# Antibody side chains at the surface of a glutaredoxin

The target is a bacterial glutaredoxin, a member of a family of small redox proteins. Its site centres on a helix mixing acidic and hydrophobic side chains, beside a strand. The binder is an antibody Fv. All structures and binding effects described here come from computation, not from laboratory measurement.

Target sequence: MTALHFYYREGCHLCDDMLMELDRLQAEWGFELIEIDIDRNPAIREKYQTRIPLLEDHQGRCLSEYFLDQVTLLRYLQGA

Starting binder: VH: QVQLVESGGGVVQPGRSLRLSCAASGFTFSKDFMHWVRQAPGKGLEWVAVILPGRGRAYSVDSVKGRFTISRDNSKNTLFLQMNSLRAEDTAVYYCAKAGDSRNIYTPGGVWGQGTTVTVSS VL: QSVLTQPPSVSAAPGQKVTISCSGSSSNIGRYGVSWYQQLPGTAPKLLIYDNNKRPSGIPDRFSGSKSGTSTTLGITGLQTGDEADYYCGTRGSGRRSFVFGGGTKLTVL

Binder residues are marked HC (heavy chain) or LC (light chain) and numbered sequentially along each chain; unmarked residues are the target's. Each design is compared with the parent, the best design so far.

## The light-chain loops and their neighbours

Q: HC I105 packs against R24, LC R92 grazes M20, and LC R97 contacts L19 and forms salt bridges with D23 and E35. What do HC I105Q, LC R92Y and LC R97H do?

A: They are predicted to be very harmful. No reliable pose emerges, possibly because positive charge is lost opposite an acidic surface.

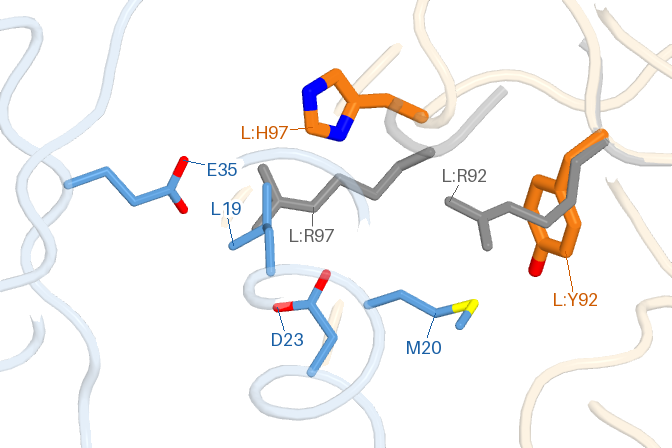
LC R97H and LC R92Y are overlaid on the parent's pose near L19, M20, D23 and E35, with old side chains gray, new ones orange and target residues blue. These views use one predicted model apiece and draw its polar contacts as dashes; some don't hold up in repeat predictions, and the text doesn't count them.

Q: LC R31 contacts H13 and D16, while LC R96 pairs with E10 and D16 and touches L19. How do LC R31L and LC R96K fare?

A: The pair is predicted to be harmful, leaving the placement uncertain. Leucine cannot form a salt bridge, and lysine may not match arginine's reach.

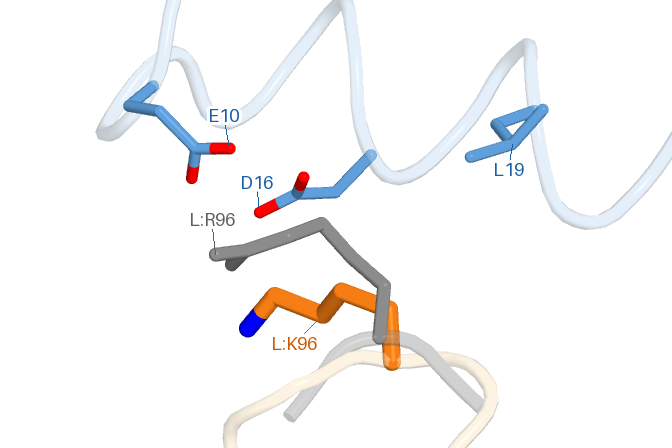
LC R96K is shown with E10, D16 and L19.

Q: HC S102 brushes R24, and LC R96 meets E10, D16 and L19. What follows from HC S102T and LC R96F?

A: This combination is predicted to be helpful and becomes the parent. HC T102 still only brushes R24, but LC F96 nestles against Y8, C15, D16 and L19, suggesting that this patch suits a ring. The HC R103 backbone also gains a hydrogen bond to R24, and LC R92 a salt bridge to D16.

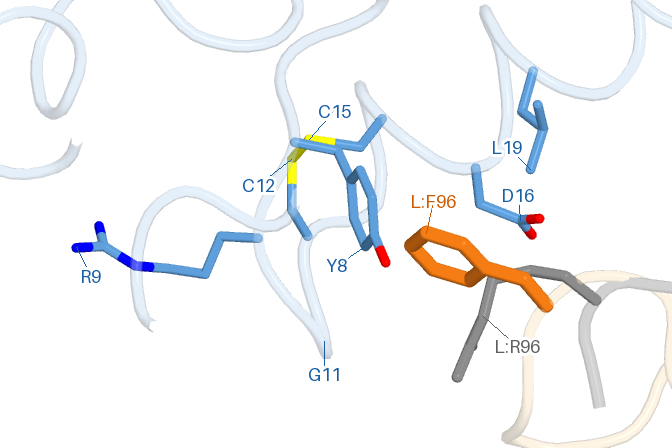
LC R96F is shown with Y8, C15, D16 and L19.

Q: LC Y32 hydrogen-bonds to D16, and LC F96 covers that patch. What about LC Y32N with LC F96R?

A: The change is predicted to be damaging. LC R96 reaches Y8, E10 and L19, but LC N32 makes no lasting contact and LC R92 loses its salt bridge. Reduced contact around D16 is a plausible cause.

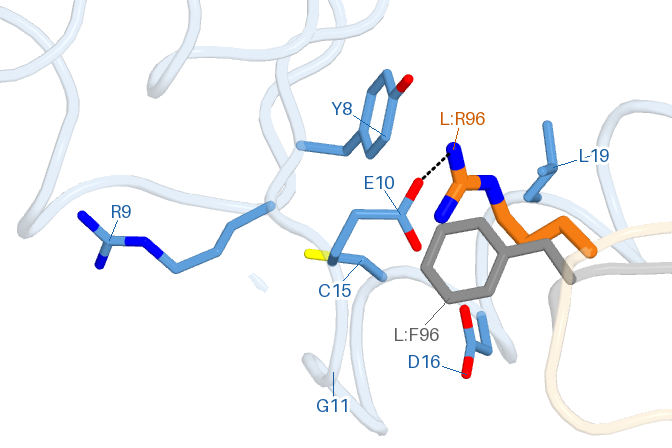
LC F96R appears beside Y8, E10 and L19.

## Along the helix and the adjacent strand

Q: HC R57 pairs with E35, HC Y106 lies against M20 and hydrogen-bonds to D23, and LC R31 now contacts H13 and D17. How do HC R57E, HC Y106K and LC R31L perform?

A: Together they are predicted to be severely damaging, with no dependable pose. Glutamate may repel E35, compounding the loss of tyrosine packing and a salt bridge to D17.

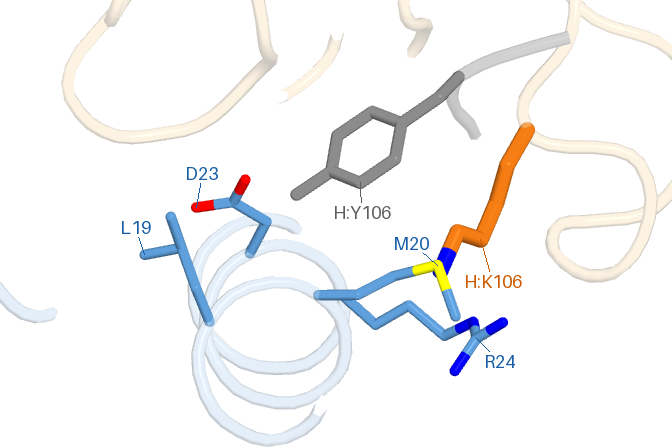
HC Y106K is overlaid on the parent's pose near M20 and D23.

Q: HC L52 touches D23, LC F96 covers the Y8 patch, and LC R97 meets L19, D23 and E35. What happens with HC L52I, LC F96L and LC R97G?

A: The set is predicted to be harmful. The binder relocates: HC I52 meets Y66, LC L96 meets F67 and D69, and LC G97 skims F67. The replaced side chains probably help specify the original site.

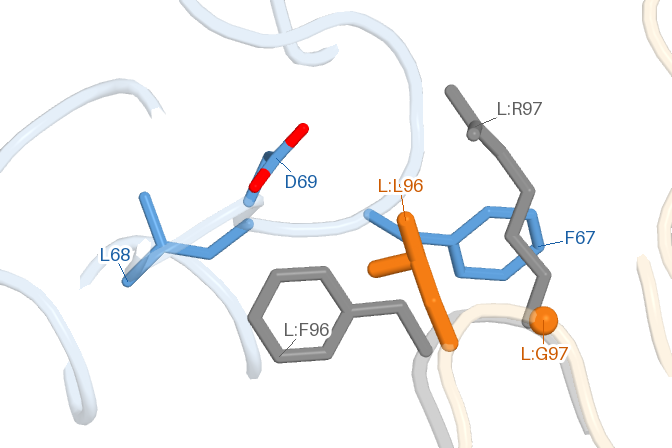
LC F96L and LC R97G appear near F67, L68 and D69, with the parent overlaid on the new pose.

Q: HC F33 rests on D23, HC P53 rests on A27, and LC Y32 bonds to D16. What is the effect of HC F33Y, HC P53F and LC Y32R?

A: It is predicted to be strongly harmful, and the pose is unresolved. Phenylalanine may crowd A27, though any of the replacements could contribute.

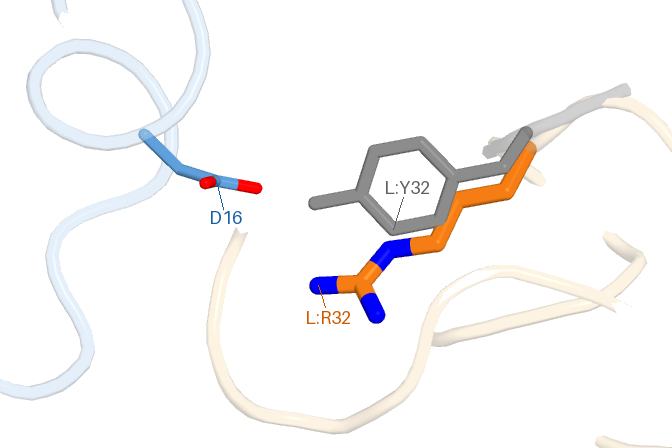
LC Y32R is overlaid on the parent's pose beside D16.

Q: HC R103 bonds to R24 through its backbone, and LC R31 engages H13 and D17. How do HC R103K and LC R31Y compare?

A: They are predicted to be very damaging. Without a trustworthy pose, contacts cannot explain why.

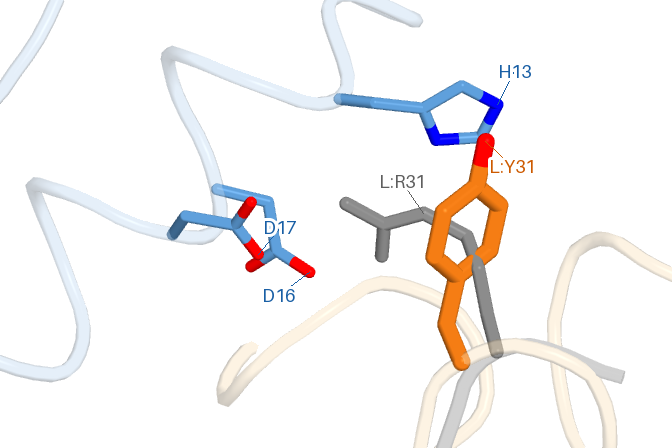
LC R31Y is overlaid on the parent's pose near H13, D16 and D17.

Q: HC Y106 contacts M20 and D23, whereas LC S98 has no stable partner. What do HC Y106G and LC S98T bring?

A: The result is predicted to be highly harmful, with no settled pose. Losing the tyrosine's ring and hydroxyl seems the likelier cause.

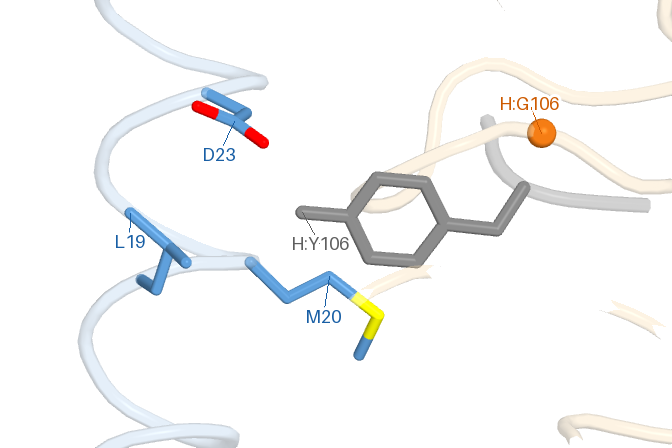
HC Y106G is overlaid on the parent's pose near L19, M20 and D23.

## The edges of the site

Q: HC F33 touches D23, HC R57 pairs with E35, and the HC R103 backbone bonds to R24. What comes of HC F33L, HC R57K and HC R103S?

A: These replacements are predicted to be advantageous and are carried forward. HC K57 keeps the salt bridge, packs against E35 and bonds to the backbone of target L33. HC S103 keeps the backbone bond, while HC L33 makes no steady contact. Lysine may fit the strand better, but its effect is not isolated.

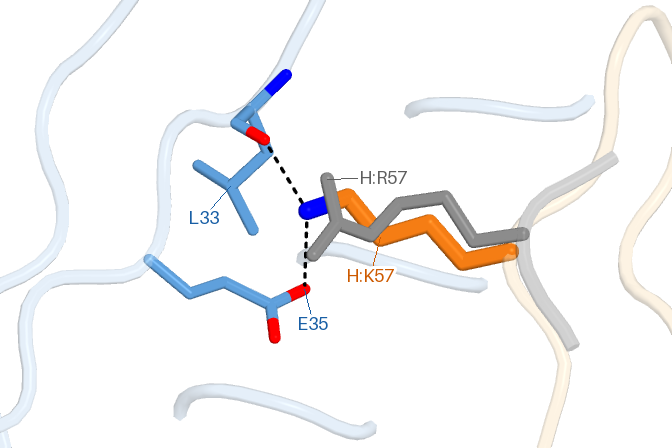
HC R57K is shown with target L33 and E35.

Q: HC T102 grazes R24, and LC R31 touches H13 and pairs with D17. How do HC T102P and LC R31Y fare?

A: The pair is predicted to be helpful and joins the parent. The HC P102 backbone bonds to R24, and LC Y31 lies against H13 and D17, hydrogen-bonding to the latter. LC Y32 trades contacts with D17 and M20 for packing against H13 and D16, and HC K57 loses its E35 packing. Proline may steady the loop. Since LC R31Y also appears in a much poorer design, its value seems to depend on context.

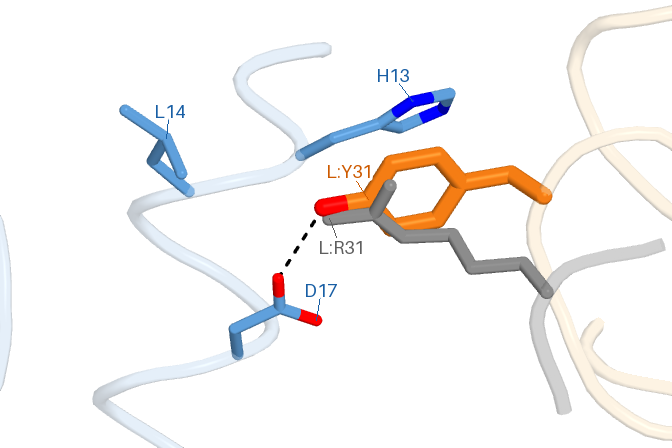
LC R31Y is shown with H13, L14 and D17.

Q: HC S103 skims M20 and R24, HC N104 skims M20, and LC R97 engages L19, D23 and E35. What about HC S103Q, HC N104F and LC R97H?

A: They are predicted to be severely harmful, giving no convincing pose. Mostly neutral histidine probably cannot sustain the salt bridges, and added bulk may disturb the heavy-chain loop.

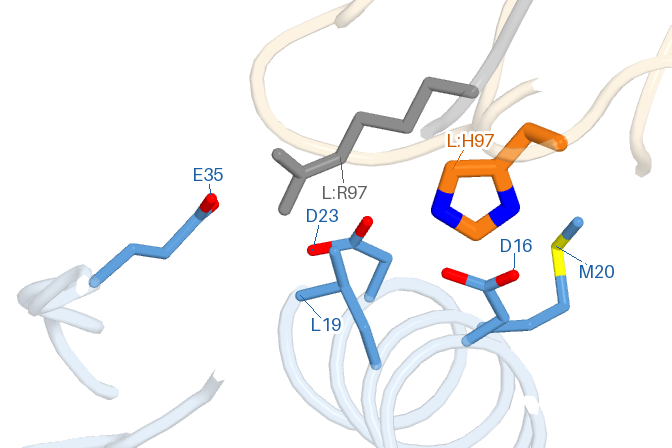
LC R97H appears near L19, D23 and E35.

## The helix face from H13 to A27

Q: HC L52 touches D23, and HC I105 spans M20, D23 and R24. What follows from HC L52F and HC I105P?

A: The change is predicted to be very damaging, and the placement is uncertain. The larger ring may clash, or proline may distort its loop.

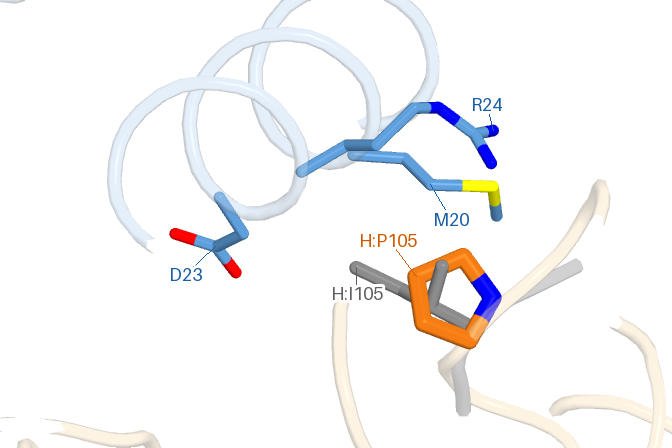
HC I105P is overlaid on the parent's pose near M20, D23 and R24.

Q: HC Y106 meets M20 and D23, and LC Y31 meets H13 and D17. How do HC Y106L and LC Y31G perform?

A: This pairing is predicted to be strongly harmful. No reliable pose forms, perhaps because neither new residue offers a ring for packing or a hydroxyl for an aspartate.

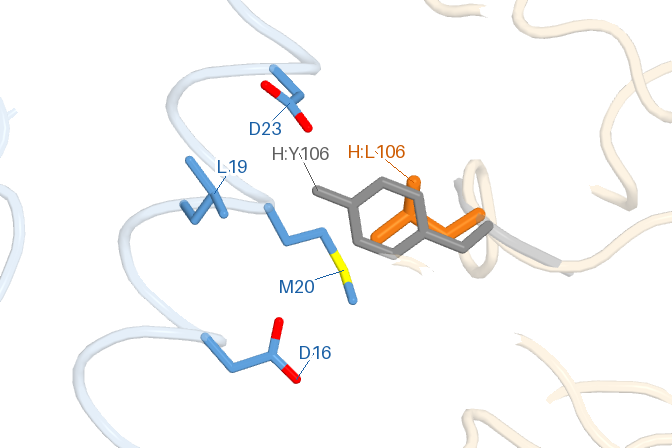
HC Y106L is overlaid on the parent's pose near M20 and D23.

Q: HC P53 rests on A27, while LC Y32 touches H13 and bonds to D16. What do HC P53S and LC Y32T do?

A: They are predicted to be highly damaging, leaving the pose in doubt. Small polar side chains may give up packing at both ends of the helix.

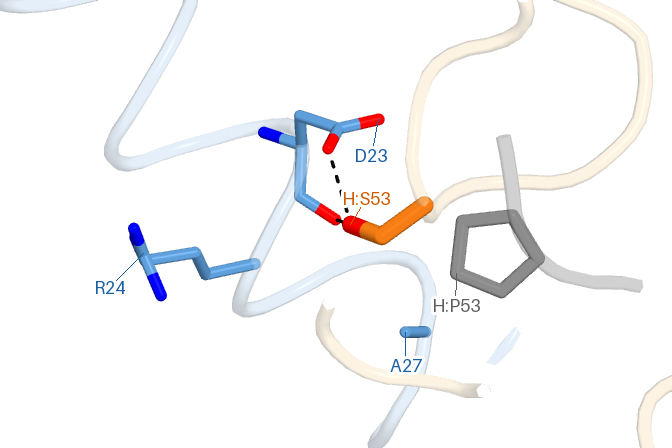
HC P53S is shown with D23, R24 and A27.

Q: HC L33 lacks a steady partner, HC I105 spans M20, D23 and R24, and LC Y32 meets H13 and D16. What happens with HC L33F, HC I105P and LC Y32N?

A: The combination is predicted to be very harmful. HC F33 reaches D23 and R24, but HC P105 and HC Y106 no longer pack against D23. LC N32 disengages and LC R92 loses D16. New contacts with M20 and H13 apparently cannot compensate.

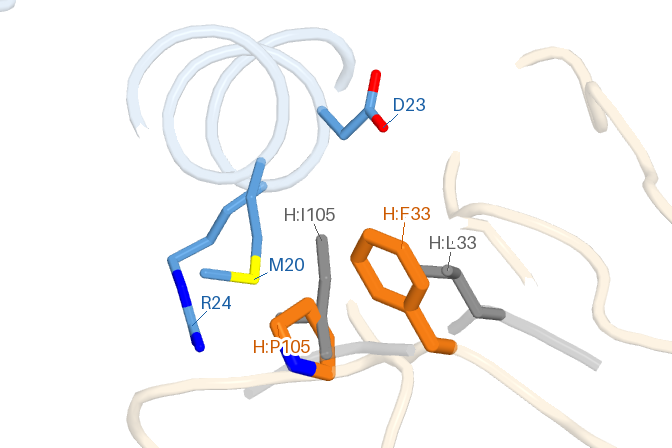
HC I105P and HC L33F appear beside M20, D23 and R24.

Q: HC Y106 contacts M20 and D23, and LC Y31 contacts H13 and D17. How do HC Y106W and LC Y31H compare?

A: They are predicted to be severely damaging. The pose shifts, putting HC W106 against D16 and M20 and LC H31 against E10 and G11. HC P53 moves from A27 to M20, and HC I105 loses D23 and R24. Aromatic character alone seems insufficient.

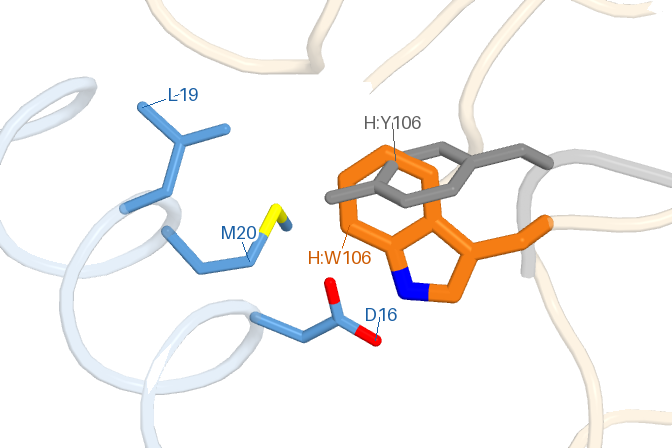
HC Y106W appears near D16, L19 and M20, with the parent overlaid on the new pose.

Q: HC S103 brushes M20 and R24, the LC S27 backbone bonds to H13, and LC R97 engages L19, D23 and E35. What comes of HC S103R, LC S27Y and LC R97N?

A: The set is predicted to be strongly harmful, with no dependable pose. Earlier parents accommodate HC R103, so suspicion falls more on the lost LC R97 charge or the bulk of LC Y27.

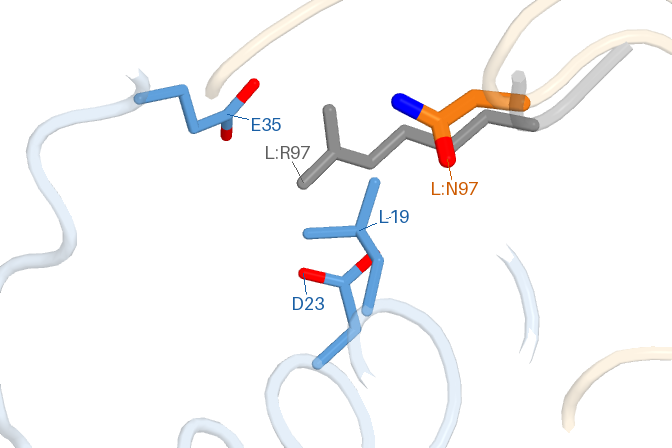
LC R97N is overlaid on the parent's pose near L19, D23 and E35.

## The interface as a whole

The best design carries HC F33L, HC R57K, HC S102P, HC R103S, LC R31Y and LC R96F. It is predicted to be far better than the start, with a confidently modelled interface.

Its sequence: VH: QVQLVESGGGVVQPGRSLRLSCAASGFTFSKDLMHWVRQAPGKGLEWVAVILPGRGKAYSVDSVKGRFTISRDNSKNTLFLQMNSLRAEDTAVYYCAKAGDPSNIYTPGGVWGQGTTVTVSS VL: QSVLTQPPSVSAAPGQKVTISCSGSSSNIGYYGVSWYQQLPGTAPKLLIYDNNKRPSGIPDRFSGSKSGTSTTLGITGLQTGDEADYYCGTRGSGFRSFVFGGGTKLTVL

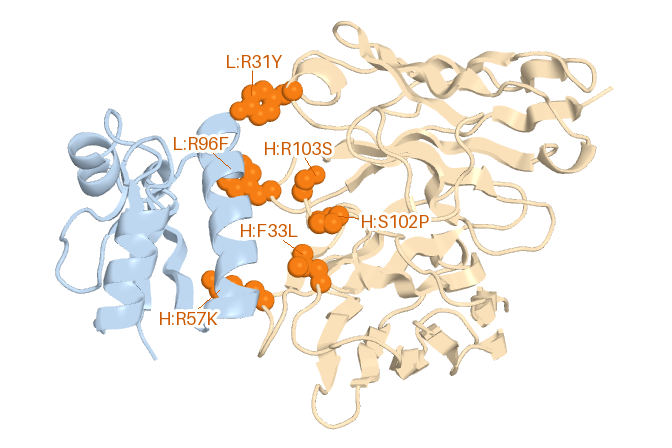
The whole complex shows the target in pale blue, the binder in pale orange and side chains that differ from the start as orange spheres.

The predictions favor aromatic packing along the helix: phenylalanine at LC 96 against Y8, C15 and L19, and tyrosines at LC 31, LC 32 and HC 106, hydrogen-bonded to D17, D16 and D23 respectively. They favor positive charge facing the acids, with LC R92 at D16, LC R97 at D23 and E35, and HC K57 at E35. Nonpolar HC L52, HC P53 and HC I105 cover the stretch from M20 to A27, while the backbones of HC P102 and LC S27 bond to R24 and H13.

Because the replacements come in groups, each preference is an inference. The predictions argue against removing the charge at LC 97, shrinking LC Y32, replacing HC Y106 or HC P53, putting proline or glutamine at HC 105, or placing an acid opposite E35.